Interviewer: A lone tyrosine, the site's only aromatic residue, sits near the C-terminus of our target, a bacterial nucleotidyltransferase domain-containing protein.

The target reads: MVRRKIGLEKILAQFITETKKRIPVQKIILFGSYAKGTPKKWSDIDIAVISPKFADMDDLERIRLLLDCAHRIKCEPPVDIETFGYTPEEYENAGYFEFLGVIKKTGKVIYEN

The starting nanobody reads: QVQLVESGGGLVQAGDSLRLSCAASGRTLSTGLKGWFRQALGKEREFVAVIRLDDGSTYYTDSVKGRFTISRDNAKNTVYLQMNSLKPEDTAVYYCARSNLVIDPRYFEAENIDYWGQGTQVTVSS

Folding the sequences together gives this model.
Amino acid sequence: MVRRKIGLEKILAQFITETKKRIPVQKIILFGSYAKGTPKKWSDIDIAVISPKFADMDDLERIRLLLDCAHRIKCEPPVDIETFGYTPEEYENAGYFEFLGVIKKTGKVIYEN
Amino acid sequence: QVQLVESGGGLVQAGDSLRLSCAASGRTLSTGLKGWFRQALGKEREFVAVIRLDDGSTYYTDSVKGRFTISRDNAKNTVYLQMNSLKPEDTAVYYCARSNLVIDPRYFEAENIDYWGQGTQVTVSS
Repeated sequence: MVRRKIGLEKILAQFITETKKRIPVQKIILFGSYAKGTPKKWSDIDIAVISPKFADMDDLERIRLLLDCAHRIKCEPPVDIETFGYTPEEYENAGYFEFLGVIKKTGKVIYEN
Repeated sequence: QVQLVESGGGLVQAGDSLRLSCAASGRTLSTGLKGWFRQALGKEREFVAVIRLDDGSTYYTDSVKGRFTISRDNAKNTVYLQMNSLKPEDTAVYYCARSNLVIDPRYFEAENIDYWGQGTQVTVSS
């Protein structure tokens, strides 16, 4: 196992900690190139956050909250984190071929309450 | 929603062994990190050992390597700490801890703990 994961997992832990300060978190899923183990130098860290609190928020509100969480991470050099917020109902009802359905099938769960 | 209950503490002599158990109540826990911290009188709580429940990987603080072994029984929702060759400096309250993070056990840190047990006293006399 390559030591590069040590830096990633610290970034993930910081993001999860910041997010839990704002909303109840049911599940967080790493997906995309980092989950596949094929990241390149410029690759985003792709994260889906599952929270019942998102039922009270529209898409812009969800994006704004998660961007604030990502911006509080202390990381040198800075890394791009792309975040997506979903409710538990959206997660459970995700269609097999929908974007969230693909995340559900292929992502790695990194936090589960 | 999840409660952690430690057992197996007590008073022993240097060189003795003890086995601590940490049973979880509530939902079955097959992922995440579960392990032990300890706190000696007048000292800060310190990491002892951790196991990642889904893959069984472990990590230990240096002072217990070779003497303590952490193991899991996911069917019983229980984690064990086998403590051999106990020394007076192992005297502490031992706390079971769980993190909902599914990451490398080296990142099992107090600020990332989601559930703490009440603690069980281990006293090792010389």

Designer: All structures and outcomes here are computed, not measured. Numbering runs sequentially along each chain, without an antibody scheme. That tyrosine is the target's Tyr111, on a strand beside a helix, and the binder's CDR3 loop meets both. Substitutions are always in the binder, and in CDR3 unless noted.

Interviewer: Binder Thr31, in CDR1, hydrogen-bonds to target Glu112, Val102 pairs backbones with target Ile110, and Tyr107 touches target Ile6 and Glu9. What's Thr31Asn+Val102Tyr+Tyr107Trp likely to do to binding?

Designer: Likely diminish it. Tyr102 keeps the pairing and reaches target Glu112, but Asn31 loses contact and Trp107 drops a hydrogen bond to the target's Ile6 backbone. Those losses may outweigh the gain.

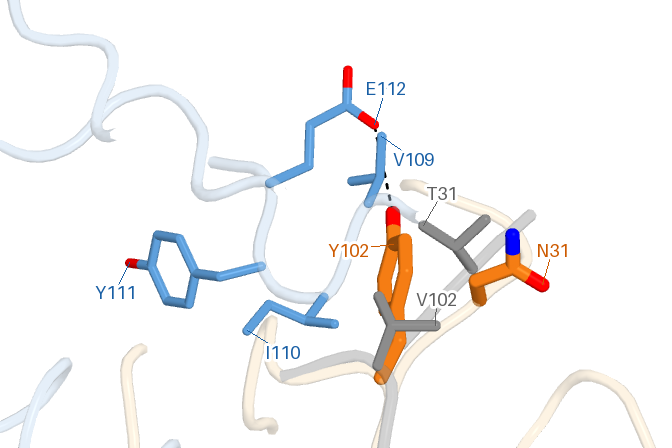
Val102Tyr and Thr31Asn by target Val109 to Glu112, with old side chains gray, new ones orange and target residues blue. Only one of the repeated predictions is pictured each time, with dashes for its possible hydrogen bonds; some don't hold up in repeat predictions, and the text doesn't count them.

Interviewer: Binder Arg27, in CDR1, rests on target Asn113, which Tyr115 grazes. Asp104's backbone bonds to target Glu9, despite their like charges. Does Arg27Trp+Asp104Val+Tyr115Ser raise, lower or preserve binding?

Designer: It lowers predicted binding sharply. No reliable pose emerges, so contacts can't explain why.

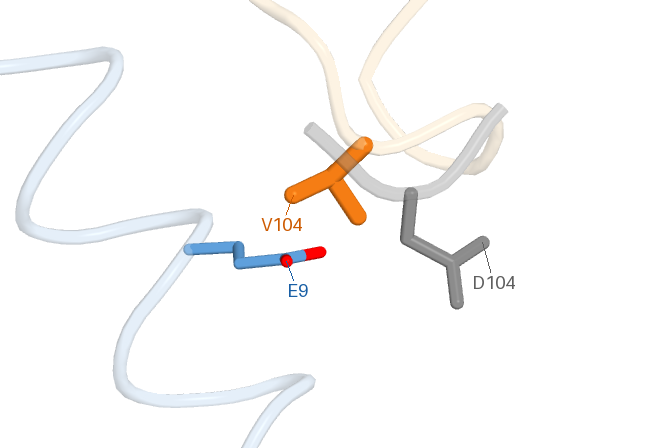
Asp104Val near target Glu9, overlaid on the earlier design's pose.

Interviewer: Rate Arg27Thr+Thr31Ile+Asp104Tyr, which replaces contacts with target Asn113, Glu112 and Glu9.

Designer: Very harmful, most likely, with the binding mode uncertain. Removing a charge clash evidently doesn't guarantee improvement.

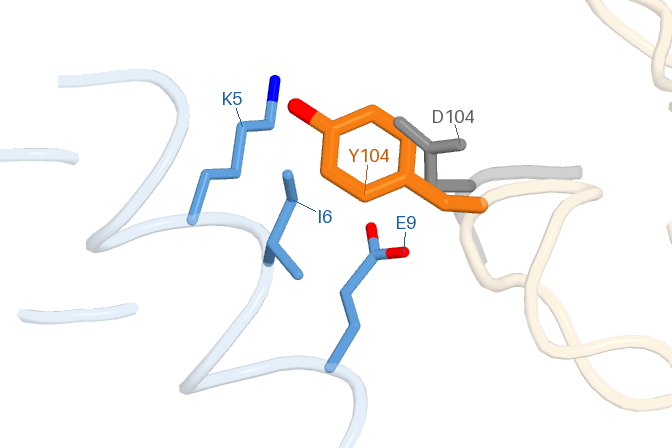
Asp104Tyr with target Lys5, Ile6 and Glu9.

Interviewer: Binder Arg106 has no lasting partner. Does Arg106Lys make a weaker binder?

Designer: Not weaker, just about equivalent in the prediction. Lysine keeps the charge and finds no partner either.

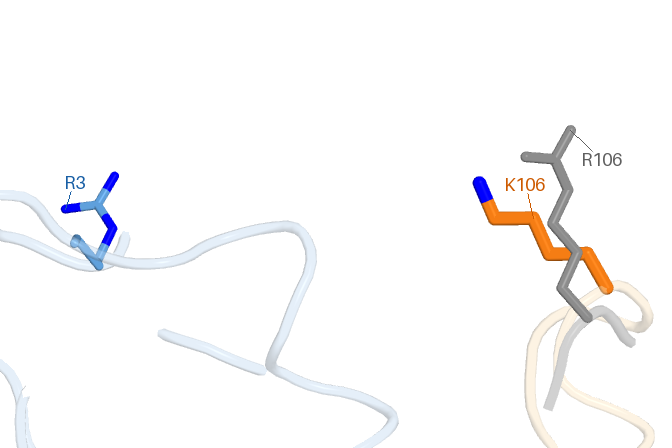
Arg106Lys near target Arg3.

Interviewer: Binder Arg98 brushes target Glu112, and Asp114 forms a salt bridge with target Lys20. Does Arg98His+Asp114Ser outperform the running best?

Designer: No, it's predicted to underperform. His98 loses contact, Ser114 only skims the lysine, and the pose shifts. The missing charge pair is a plausible cause, though not isolated.

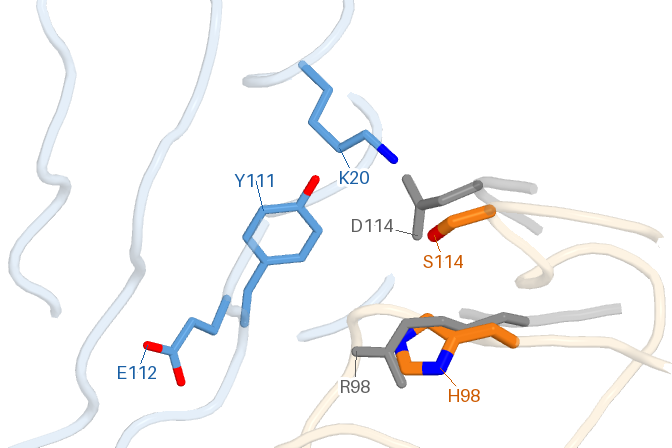
Asp114Ser and Arg98His with target Lys20, Tyr111 and Glu112.

Interviewer: Binder Leu101 leans on target Ile16, Val102 on target Ile110, and Glu111 on nothing steadily. Would dropping Leu101Ile+Val102Tyr+Glu111Asp mean missing a better binder?

Designer: No, predicted binding falls steeply, leaving no trustworthy pose. Both designs with Tyr102 fare worse, but neither tests it alone.

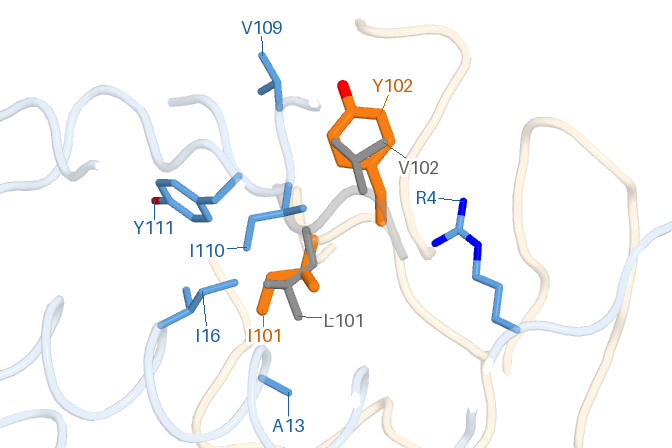
Val102Tyr and Leu101Ile near target Ile16, Val109 and Ile110.

Interviewer: What's expected of Thr31Ile+Val102Gln+Asp104Lys, at the contacts with target Glu112, Ile110 and Glu9?

Designer: Diminished binding. Ile31 lies along the target strand, while Gln102 and Lys104 keep their backbone bonds. Yet lysine forms no salt bridge with target Glu9, and hydrogen bonds from binder positions 31 and 107 vanish, perhaps costing more than the packing earns.

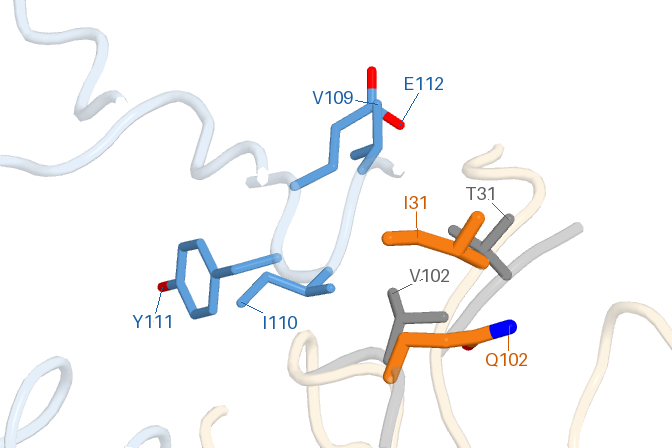
Val102Gln and Thr31Ile by target Val109 to Glu112.

Interviewer: Does Asp114Pro, at the bridge to target Lys20, raise, lower or preserve binding?

Designer: It lowers predicted binding greatly, with no dependable pose. Proline removes the charge and constrains the backbone, and either could matter.

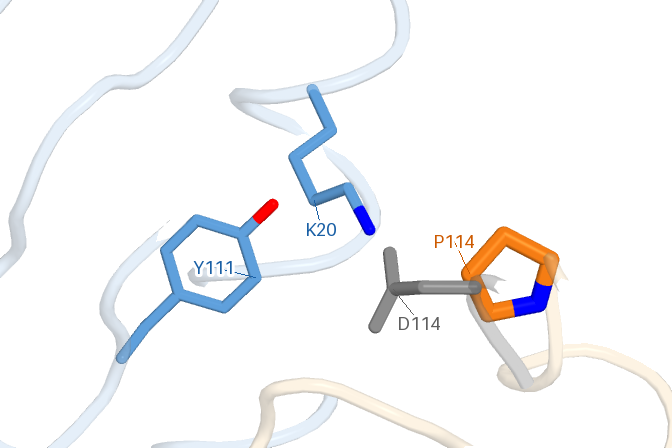
Asp114Pro near target Lys20 and Tyr111.

Interviewer: Binder Lys34, in CDR1, has no stable contact, Val102 pairs with target Ile110, and Asn112 hydrogen-bonds to target Thr17. Rate Lys34Met+Val102Asn+Asn112Tyr.

Designer: Highly beneficial, most likely, and it becomes the running best. Asn102 keeps the pairing and adds a hydrogen bond to the target's Val109 backbone. Tyr112 trades its bond for packing against target Ala13, while Met34 has no steady partner. A short amide may suit the strand's exposed edge, but the three share the credit.

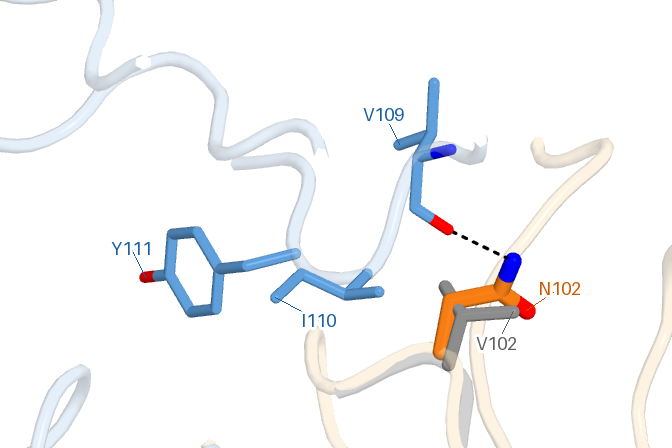
Val102Asn beside target Val109, Ile110 and Tyr111.

Interviewer: Binder Ile103 sits against target Glu9. Does Ile103Leu weaken binding?

Designer: It's predicted to strengthen it, so we carry it forward. Leu103 also reaches target Ala13 and Ile110, and binder Arg98 gains a bond to the target's Glu112 backbone. Leucine branches farther from the backbone, which probably fits the space between helix and strand better.

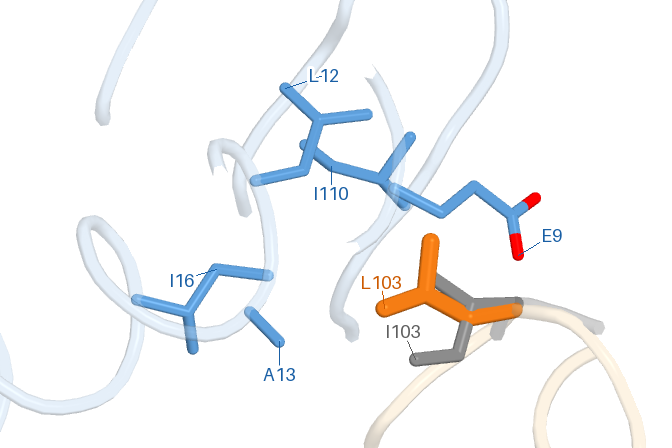
Ile103Leu among target Glu9, Leu12, Ala13, Ile16 and Ile110.

Interviewer: Binder Glu109 makes no persistent contact. Does Glu109Phe outperform the running best?

Designer: No, it's predicted to underperform badly. Phe109 finds no partner, and binder Arg98 loses its new bond. Contacts explain little here, though the acid may complement the target's basic N-terminal stretch.

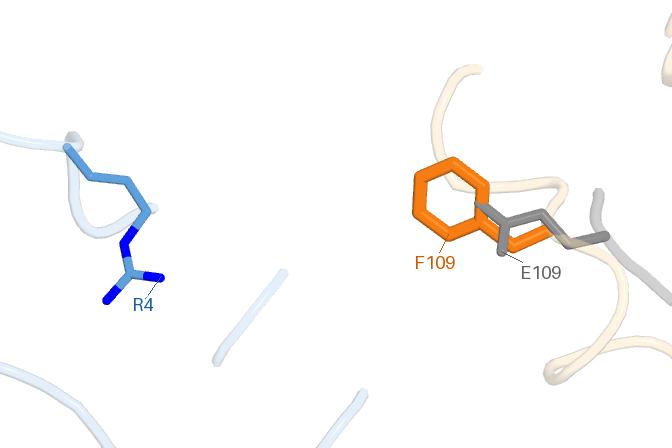
Glu109Phe near target Arg4.

Interviewer: Asp114Ile replaces the partner of target Lys20. Would dropping it lose a better binder?

Designer: No, computed binding declines drastically. The bridge disappears, along with hydrogen bonds from binder Arg27, Arg98 and Asn100 to the target's Tyr111 and Glu112. This lone substitution suggests that the aspartate steadies the neighboring network too.

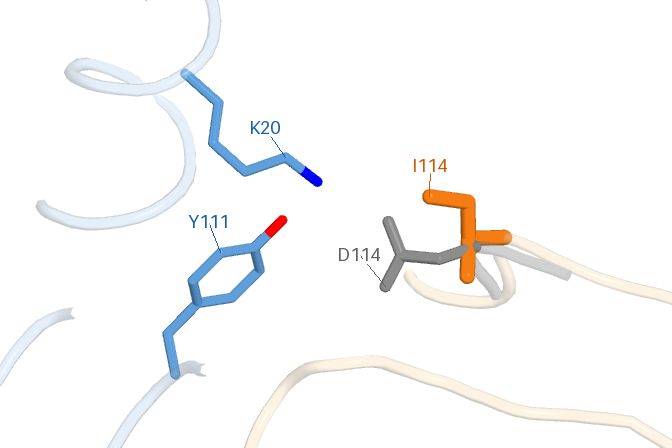
Asp114Ile near target Lys20 and Tyr111.

Interviewer: Binder Asn100 bonds to target Tyr111 and Asn113 and pairs backbones with Glu112. Leu103 lies between the target's helix and strand. What's Asn100His+Leu103Tyr likely to do?

Designer: Likely diminish binding severely. No convincing pose remains, so crowding by the two rings is only a guess.

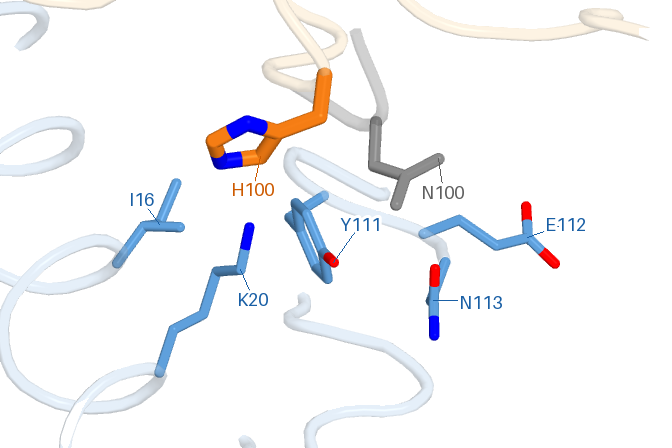
Asn100His near target Tyr111, Glu112 and Asn113.

Interviewer: Besides Leu103's packing, binder Tyr112 now grazes target Ala13 and Thr17, and Tyr115 bonds to target Asn113. Does Leu103His+Tyr112Phe+Tyr115Asp raise, lower or preserve binding?

Designer: It lowers it substantially, by prediction. Phe112 rests on target Ala13, but His103 retains only target Glu9, and both Asp115 and Asn100 let go of target Asn113. Poorer packing and lost hydrogen bonds may both contribute.

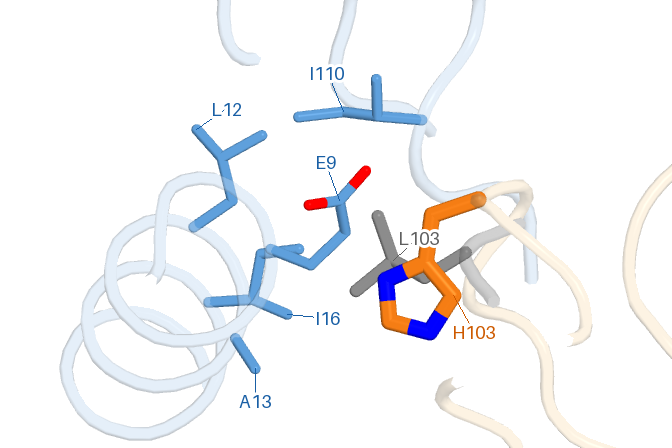
Leu103His among target Glu9, Ala13 and Ile110.

Interviewer: Binder Tyr107 now lies on target Glu9 and Ala13, bonding to Lys10's backbone. Rate Asn100Thr+Tyr107Thr+Asp114Glu, which also alters the strand contacts and the bridge.

Designer: Very harmful, most likely. Glu114 preserves the bridge, but Thr100 merely touches target Tyr111, Thr107 scarcely reaches the helix, and CDR1's bonds to target Glu112 go. The charge pair alone seems insufficient.

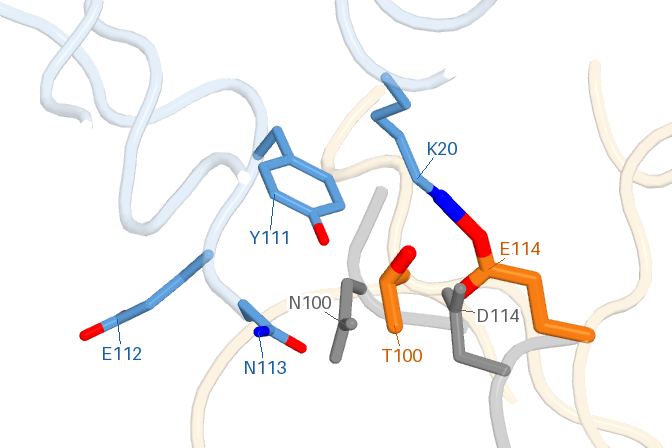
Asn100Thr and Asp114Glu with target Lys20, Tyr111, Glu112 and Asn113.

Interviewer: Does Asn100Gly+Leu101Arg+Tyr107Trp weaken binding? The old residues touch the target's strand, its Ile16 and the start of its helix, respectively.

Designer: No, it's predicted to be roughly equivalent, so the running best stands. Gly100 keeps only the backbone pairing. Arg101 adds hydrogen bonds to target Thr17 and Ala13's backbone, and Trp107 covers target Lys10 and Ala13. Gains on the helix may offset losses on the strand.

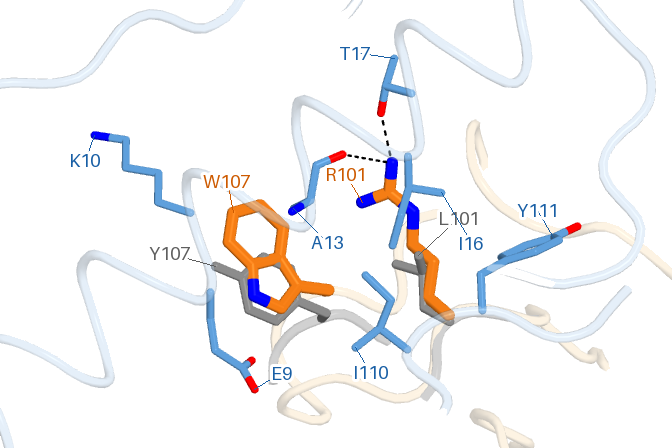
Tyr107Trp and Leu101Arg with target Lys10, Ala13, Ile16 and Thr17.

Interviewer: Binder Thr31 and Asp104 still bond to target Glu112 and Glu9, and Arg106 now brushes target Val2. Does Thr31Pro+Asp104Ile+Arg106Ser outperform the running best?

Designer: No, it's expected to fall far short. Pro31 and Ile104 lose those bonds, Ser106 has no steady contact, and binder Arg27 and Arg98 release the target's Glu112 backbone. That thinner network probably hurts.

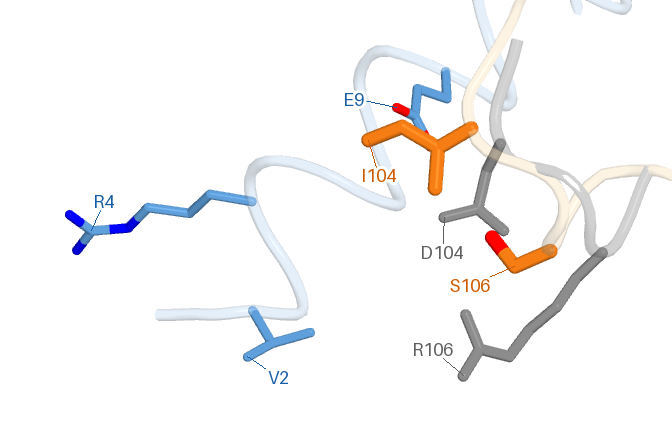
Asp104Ile and Arg106Ser near target Val2, Arg4 and Glu9.

Interviewer: Leu101Val+Arg106Val changes the contacts with target Ile16 and Val2. Would dropping it mean missing a better binder?

Designer: Yes, it's predicted to bind better and becomes the running best. Val101 keeps target Ile16, Val106 nestles against target Arg3 and Lys5, and binder Tyr59 in CDR2 also meets Arg3. Binder Leu103 reaches target Leu12 too. Shedding a positive charge may let the basic stretch approach, consistent with lysine changing little, though neither valine is tested alone.

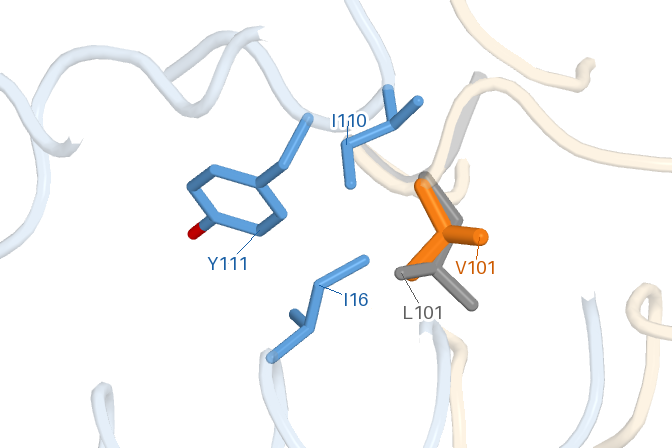
Leu101Val with target Ile16, Ile110 and Tyr111.

Interviewer: Binder Leu103 sits among target Glu9, Leu12, Ala13 and Ile110. Tyr107 spans target Lys5 to Ala13, and Tyr115 bonds to target Asn113. What's Leu103Lys+Tyr107Asp+Tyr115Val likely to do?

Designer: Likely diminish binding heavily, with no credible pose. Putting charges into two packing positions is a possible reason.

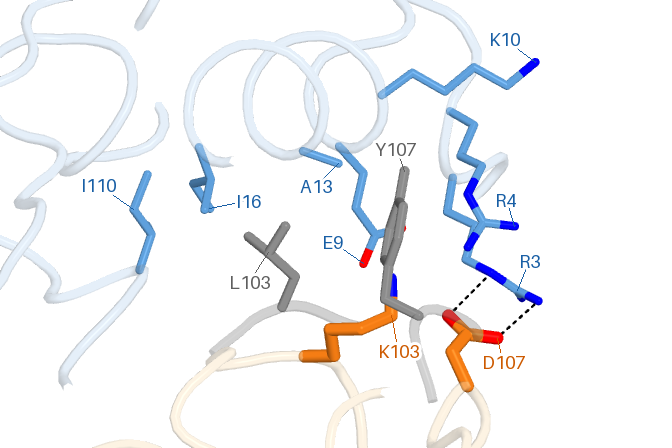
Leu103Lys and Tyr107Asp near target Glu9, Lys10, Ala13 and Ile110.

Interviewer: Which design is best overall?

Designer: The one carrying Lys34Met+Leu101Val+Val102Asn+Ile103Leu+Arg106Val+Asn112Tyr. Its modelled interface is confident, and it's predicted to bind far better than the start.

It reads: QVQLVESGGGLVQAGDSLRLSCAASGRTLSTGLMGWFRQALGKEREFVAVIRLDDGSTYYTDSVKGRFTISRDNAKNTVYLQMNSLKPEDTAVYYCARSNVNLDPVYFEAEYIDYWGQGTQVTVSS

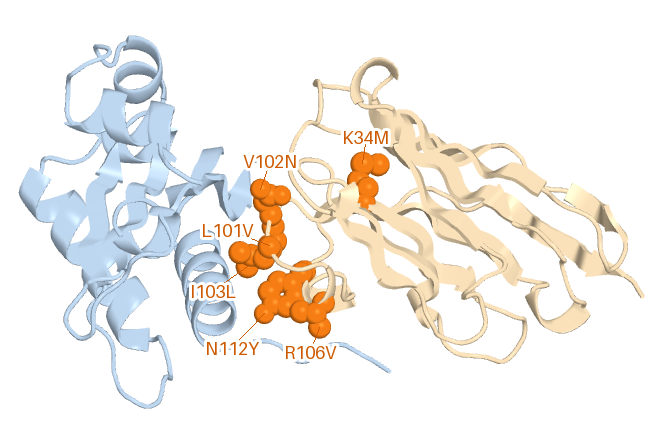
The final complex, with the target pale blue, the binder pale orange and changed side chains as orange spheres.

Interviewer: So what does this target want from a binder?

Designer: The predictions favor backbone pairing from binder positions 100 and 102 to target Glu112 and Ile110, with asparagines adding hydrogen bonds, although glycine at 100 is tolerated in one combination. Binder Arg27, Thr31, Arg98 and Tyr115 reinforce the strand's end. Against the helix, they favor leucine at binder position 103, an aromatic at 107 and valine at 101, plus Asp114 opposite target Lys20.

The target's basic N-terminal stretch appears to suit a small neutral residue at binder position 106 and acids nearby: in the final model, binder Asp104 and Glu109 bridge to target Arg3 and Lys5. Avoid proline or isoleucine at binder position 114 and phenylalanine at 109, each predicted to be damaging alone. Rings or charges at 103, and replacements of Asp104, also look unfavorable, though that evidence comes only from combinations.